# Designing a minibinder for an archaeal M67 peptidase

The surface this binder covers combines helices, strands and loops of an M67 family peptidase from a Thorarchaeota archaeon. The binder is 82 residues long. All structures and binding outcomes here are computational predictions, and none comes from an experiment.

Target: MDVEEIVLTQNQIDALLAHAESWYPKECVALLFGHSATRRAIVSRMALMDNLAAARTTFAVKPEEQYRLLVEAEKRGDTMIGVFHSHPAPVRPSEKDLENMRLNPVVWIVASKSSGNWEYGSFILAQDDETNQIRTSIR

Starting binder: MSKMVDLLKEVAKFEDIKLPEEMFEEIEKAFEKAKKDGYSEETVNKAAEEFIKKNPDVKFTEEQKEKIRLLIAFLFVMALFQ

This is the structural model for those sequences.
Amino acid sequence: MDVEEIVLTQNQIDALLAHAESWYPKECVALLFGHSATRRAIVSRMALMDNLAAARTTFAVKPEEQYRLLVEAEKRGDTMIGVFHSHPAPVRPSEKDLENMRLNPVVWIVASKSSGNWEYGSFILAQDDETNQIRTSIR
Amino acid sequence: MSKMVDLLKEVAKFEDIKLPEEMFEEIEKAFEKAKKDGYSEETVNKAAEEFIKKNPDVKFTEEQKEKIRLLIAFLFVMALFQ
């Protein structure tokens, strides 16, 4: 994905951080749907995932529900443009995240709680499989 | 990957997608080949086109072609949880 920024509304980022807080200190995941234009990824809809166990394979969304999210996005002309992910620290993709970023090379928003406050950053894969931070814009 | 085929069959059952059982294995093979390119609209479209090309005796409707594309995209998303 060739973008230099990801755009969310204040309500969207607030919802993502509230979701992360509700799972803290467990990690959480959300899927970000929208479109990209002029090197910007614009988030239009989100799916907040429930994490019921430590293993990545036990999120509380049924396969048919995931498929329907894709069907609904297709009807709007949207795709999955990003993944939101939280973990205790640091505010950057982990080594495990890099494997998933190769499979889904979309924007990854990583959030971490430090000193009682949430911090976040947005990342894409570079050509050499290193991450590049991009702008996170609130509109 | 038998887990991915099982996921496809489960979705097809709930969504009433009627395909021969051997087609789900072929869809999974198309996905496995596409994984090296990573998820994108282009990658998913190419994988679906290759699947359709490998099955020239089957007359897919446009609705079926759309569902095949969405099943491949679905596998990319489900792979995040493996």

Mutations are always in the binder, and the residues they contact belong to the target. Each mutant is made from, and compared with, the best design so far, called the parent.

## Around the target's Leu103 and Pro63

Q: Lys35, in helix 2, rests against the target's Leu103. Is complex formation predicted to be favoured or disfavoured by Lys35 to Ile?

A: Strongly disfavoured. Isoleucine still touches Leu103, so the contacts do not explain the loss.

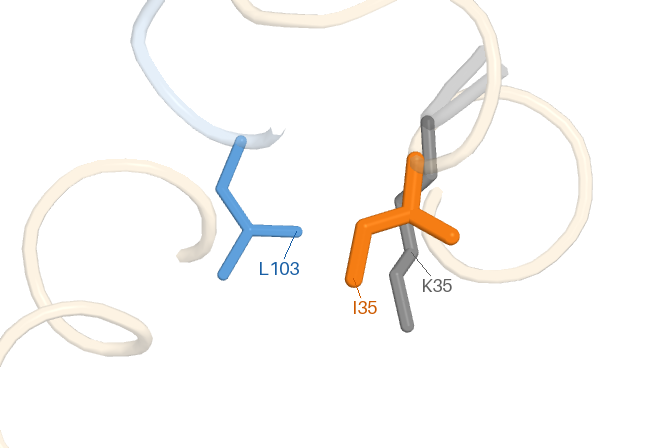
Lys35 to Ile beside Leu103, with the old side chain gray, the new one orange and target residues blue. Only one of the repeated predictions is pictured each time, with dashes for its possible hydrogen bonds; only those that persist from model to model count as bonds in the text.

Q: Glu15 forms a salt bridge with the target's Arg68, Glu66 sits near Glu74, Leu70 lies against Tyr67, Leu70, Val71 and Glu74, and Phe81 meets Met49 and Phe59. Do Glu15 to Gln, Glu66 to Gln, Leu70 to Pro and Phe81 to Met give the target a stronger predicted partner?

A: No, a much weaker one, with no reliable placement. Proline may disrupt helix 4, but no mutation is isolated.

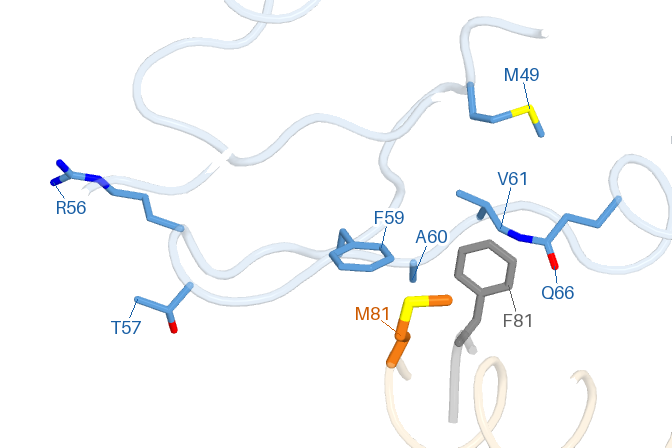
Phe81 to Met near the target's Met49, Phe59 and Gln66.

Q: Glu10, in helix 1, touches the target's Pro63, near the like-charged Glu64. Is Glu10 to Asp predicted to hurt the interaction?

A: Yes, it likely does. Aspartate makes no lasting contact, probably because it is too short to reach Pro63.

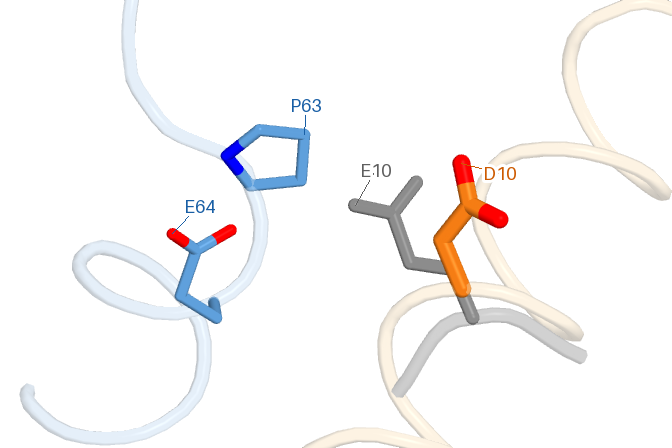
Glu10 to Asp beside the target's Pro63 and Glu64.

## The end of the binder's helix 4

Q: Met78 leans on the target's Gln66. Does Met78 to Trp favour or disfavour the modelled complex?

A: It favours it, and this mutant becomes the parent. Tryptophan covers Pro63 as well as Gln66, and the binder's Phe81 gains Leu31. The broad ring plausibly buries more surface, outweighing the lost contacts of Glu10 with Pro63 and Leu70 with Val71.

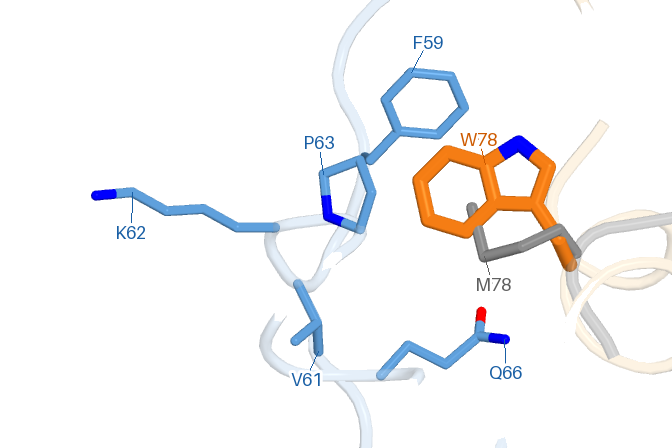
Met78 to Trp near the target's Val61, Pro63 and Gln66.

Q: Val11 touches the target's Pro63 and Tyr67, and Arg69 pairs with Glu74. Leu80 meets Met80, Asn104 and Trp108, while Phe81 meets Val29, Leu31, Met49 and Gln66. Do Val11 to Thr, Arg69 to Phe, Leu80 to Gln and Phe81 to Trp make a stronger predicted partner?

A: No, a far weaker one. Thr11 loses Pro63, the salt bridge disappears, and Trp81 touches only Val29 and Phe59. Gln80 hydrogen-bonds to Asn104 but leaves the target's Met80. Poorer nonpolar packing may contribute.

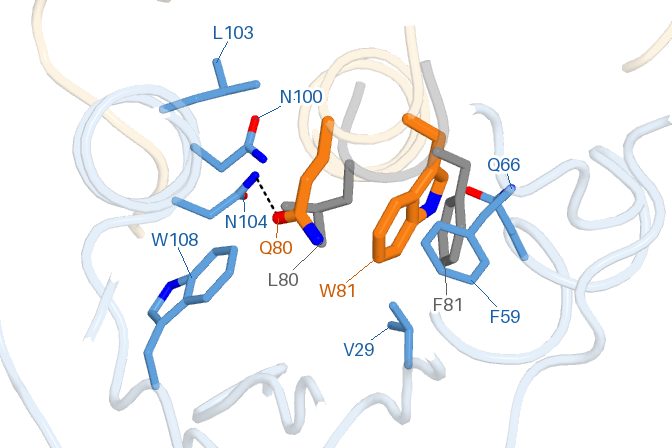
Phe81 to Trp and Leu80 to Gln near the target's Val29, Phe59, Asn104 and Trp108.

Q: Asp6 and Phe31 have no lasting target contacts, while Arg69 and Leu80 sit as before. Are Asp6 to Lys, Phe31 to Tyr, Arg69 to Lys and Leu80 to Ile expected to hurt binding?

A: No, they should help, and they carry forward with Trp78. Lys6 stays clear of the target, Tyr31 grazes Leu103, Lys69 keeps the salt bridge, and Ile80 adds Val83. A snugger fit at position 80 is plausible, but the credit belongs to the group.

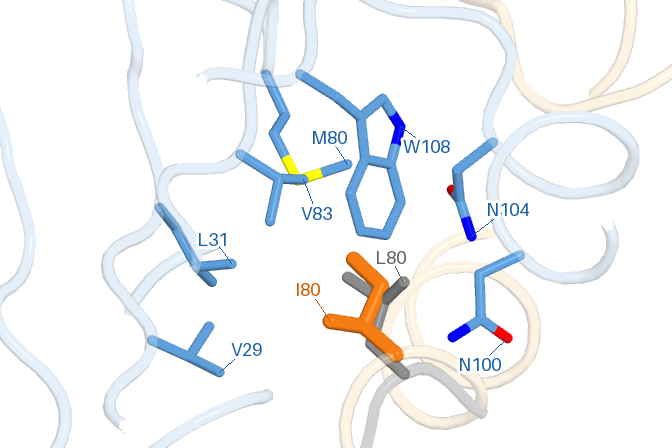
Leu80 to Ile among the target's Met80, Val83, Asn104 and Trp108.

## Around the target's Gln66 and Tyr67

Q: Leu71, in helix 4, lies against the target's Tyr67. Is the predicted complex favoured or disfavoured by Leu71 to Arg?

A: Heavily disfavoured, with no dependable binding position. A long, charged side chain probably suits this nonpolar contact poorly.

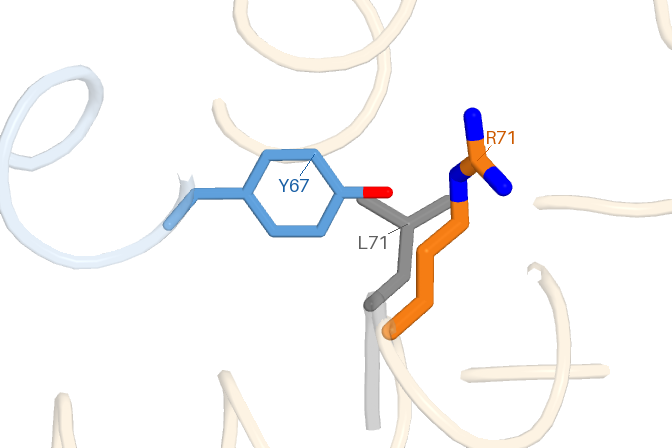
Leu71 to Arg beside the target's Tyr67.

Q: Lys35 touches the target's Leu103, whose backbone hydrogen-bonds to that of the binder's Tyr39. Lys67 brushes Tyr67, and Phe74 covers Pro63, Gln66 and Tyr67. Do Lys35 to Leu, Tyr39 to Trp, Lys67 to Leu and Phe74 to Pro yield a stronger predicted partner?

A: No, a much weaker one, and its placement is uncertain. Proline removes a ring and may kink helix 4, though the other mutations could also matter.

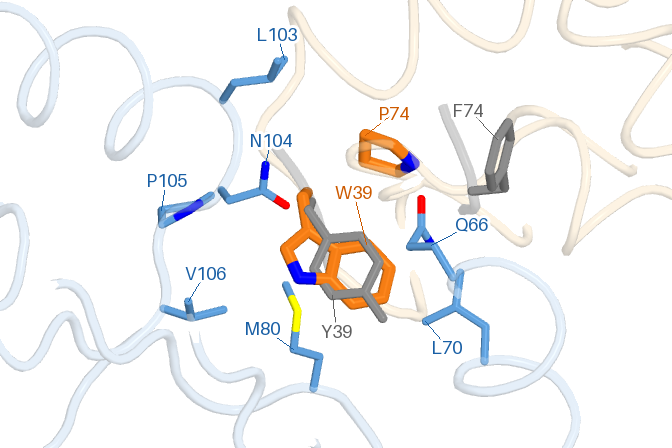
Tyr39 to Trp and Phe74 to Pro, laid onto the parent's pose near the target's Gln66, Leu70, Met80 and Leu103.

Q: Val77, in helix 4, nestles among the target's Leu31, Gln66, Leu70 and Met80. Is Val77 to Gln likely to hurt the modelled interaction?

A: Yes, severely. Glutamine hydrogen-bonds to Gln66's backbone but loses Met80. The binder's Trp78 also loses its hydrogen bond to Gln66, and Ile80 leaves Trp108. This greasy pocket seems ill-suited to a longer, polar side chain.

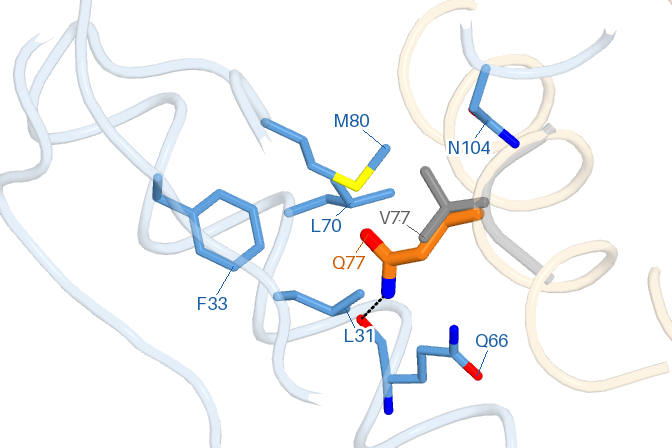
Val77 to Gln among the target's Leu31, Gln66, Leu70 and Met80.

Q: Phe74 covers the target's Pro63, Gln66 and Tyr67. Is complex formation predicted to be favoured or disfavoured by Phe74 to Tyr?

A: Strongly disfavoured. The ring keeps its partners, but the binder's Val77 loses Leu31 and Gln66, and Trp78 loses Val61. Accommodating the hydroxyl may shift helix 4.

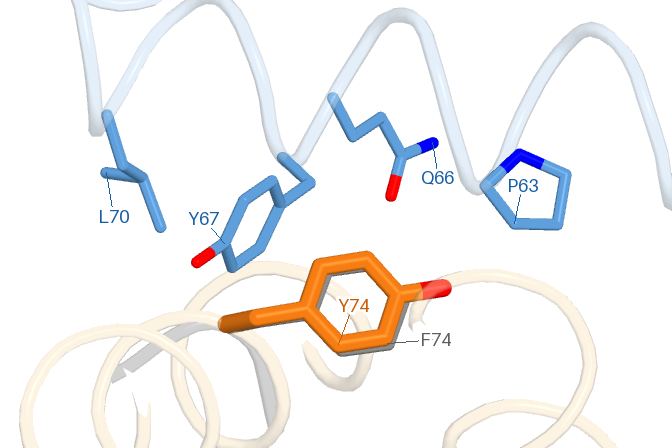
Phe74 to Tyr beside the target's Pro63, Gln66 and Tyr67.

## The binder's loop and the flanks of helix 4

Q: Gly38, in a loop, skims the target's Arg102, Leu103 and Pro105. Does Gly38 to Met make a stronger predicted partner?

A: No, a weaker one, even though methionine settles against Arg102 and Pro105. The loop may need a backbone shape that glycine adopts more easily.

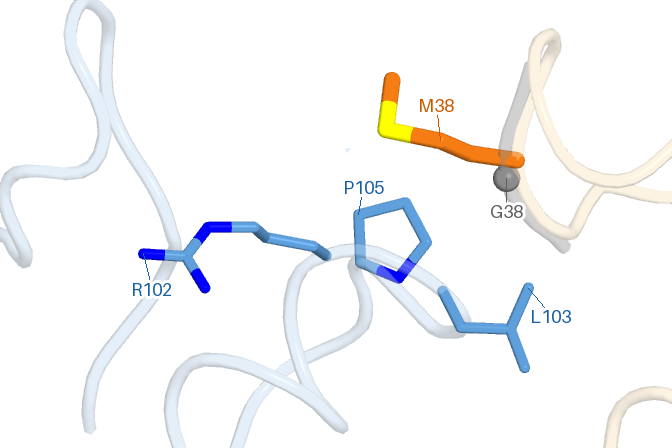
Gly38 to Met near the target's Arg102, Leu103 and Pro105.

Q: Glu66, in helix 4, touches the target's like-charged Glu74. Is Glu66 to Arg expected to hurt binding?

A: No, it probably stays the same, and the parent is kept. Arginine forms a salt bridge with Glu74, perhaps worth little because the binder's Lys69 already provides one.

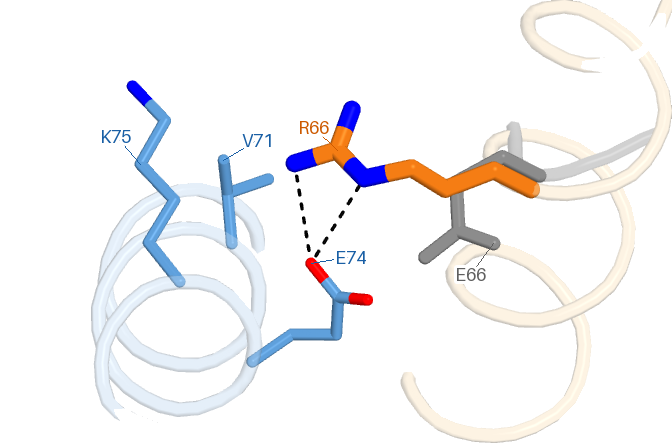
Glu66 to Arg near the target's Val71, Glu74 and Lys75.

Q: Glu66 touches the target's Glu74, and Leu70 meets Tyr67, Leu70 and Val71. Phe76 touches Leu103, with a backbone hydrogen bond involving Asn104, and Phe81 fills a pocket including Val29, Leu31, Met49 and Phe59. Do Glu66 to Asp, Leu70 to Lys, Phe76 to Ile and Phe81 to Met favour the modelled complex?

A: No, they greatly disfavour it, leaving no trustworthy placement. Charging a nonpolar contact and removing aromatic rings are both plausible causes.

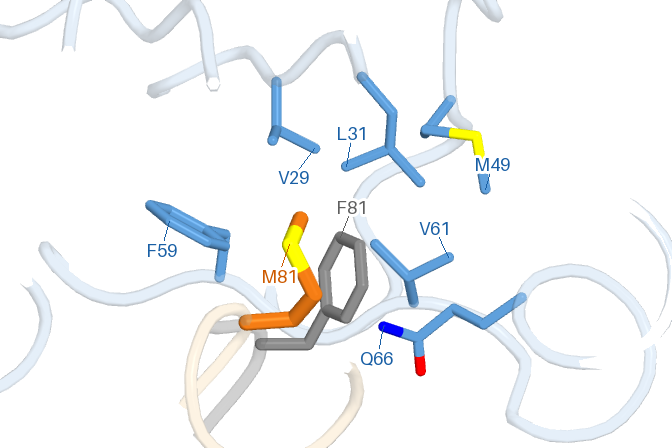
Phe81 to Met among the target's Val29, Leu31, Met49 and Phe59.

Q: Tyr39, in the loop, touches the target's Met80 and Asn104 and shares a backbone hydrogen bond with Leu103. Does Tyr39 to Phe give a stronger predicted partner?

A: No, an equivalent one, so tyrosine stays. These contacts all persist, suggesting that the hydroxyl adds little.

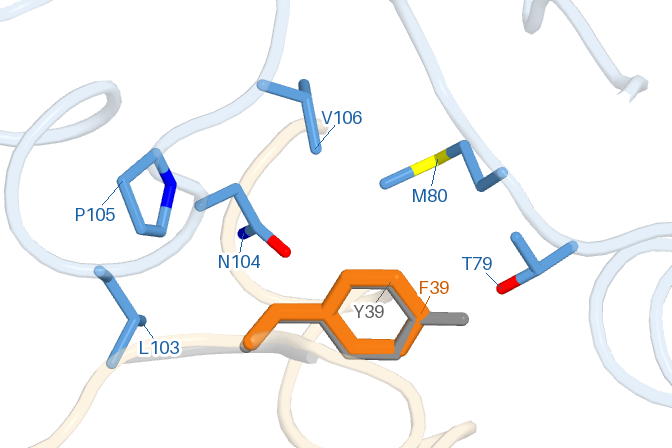
Tyr39 to Phe near the target's Met80, Leu103 and Asn104.

Q: Lys35 touches the target's Leu103, Leu70 and Phe74 flank Tyr67, and Phe81 occupies the pocket by Met49. Are Lys35 to Arg, Leu70 to Met, Phe74 to Tyr and Phe81 to Trp predicted to hurt the interaction?

A: Yes, badly, and no convincing binding position emerges. Tyr74 is costly alone and may be enough to explain this.

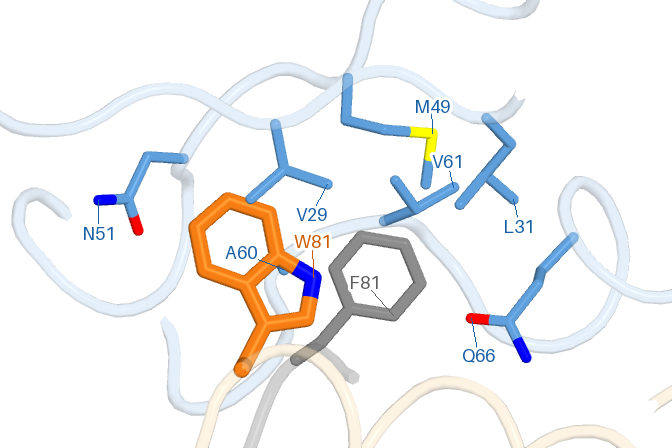
Phe81 to Trp near the target's Val29, Leu31, Met49 and Gln66.

Q: Ala79, in helix 4, just brushes the target's Asn100 and Leu103. Is the predicted complex favoured or disfavoured by Ala79 to Glu?

A: Neither, and the parent stands. Glutamate leans on Leu103, perhaps leaving its charge in water.

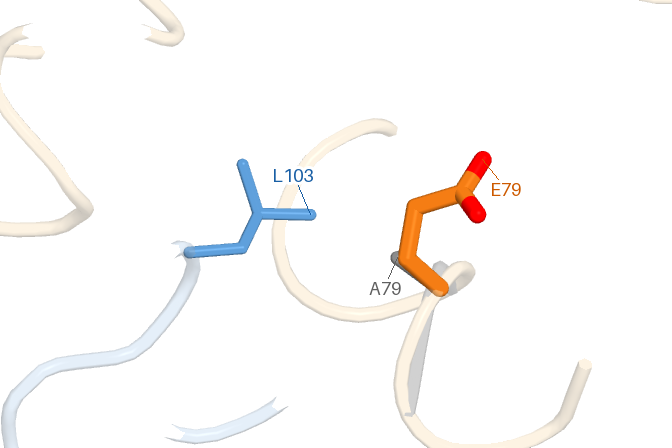
Ala79 to Glu beside the target's Leu103.

## The whole interface

The best design carries Asp6 to Lys, Phe31 to Tyr, Arg69 to Lys, Met78 to Trp and Leu80 to Ile. It is predicted to bind far better than the starting binder, with a confidently modelled interface.

Final binder: MSKMVKLLKEVAKFEDIKLPEEMFEEIEKAYEKAKKDGYSEETVNKAAEEFIKKNPDVKFTEEQKEKIKLLIAFLFVWAIFQ

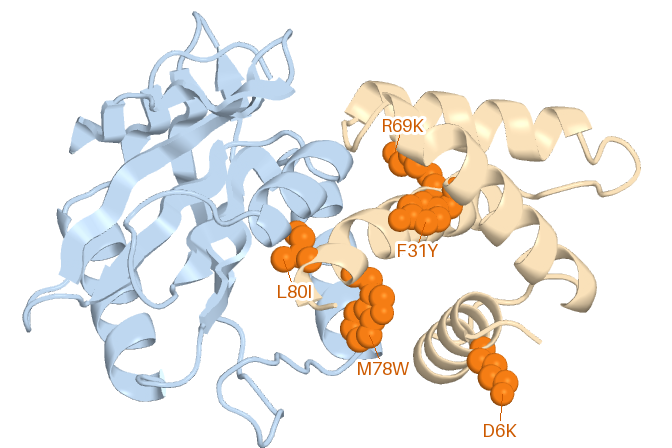
The final complex, with the target pale blue, the binder pale orange and the changed side chains as orange spheres.

The predictions favor a largely nonpolar face on the binder's helix 4. Leu71 and Phe74 cover the target's Tyr67, a compact Val77 sits by Leu31 and Met80, and a broad Trp78 spans Val61 and Pro63. The binder's Leu70, Ile80 and Phe81 extend this face, although they are only ever mutated in groups.

Around that core, the predictions favor keeping the binder's Glu10, Lys35 and Gly38, with either tyrosine or phenylalanine at 39. Its Glu15 and Lys69 supply salt bridges to the target's Arg68 and Glu74, while positions 66 and 79 tolerate the substitutions tried.

They disfavor arginine at binder position 71, glutamine at 77, a hydroxyl on the ring at 74 and, less certainly, proline within helix 4. An added hydrogen bond or salt bridge does not by itself improve predicted binding.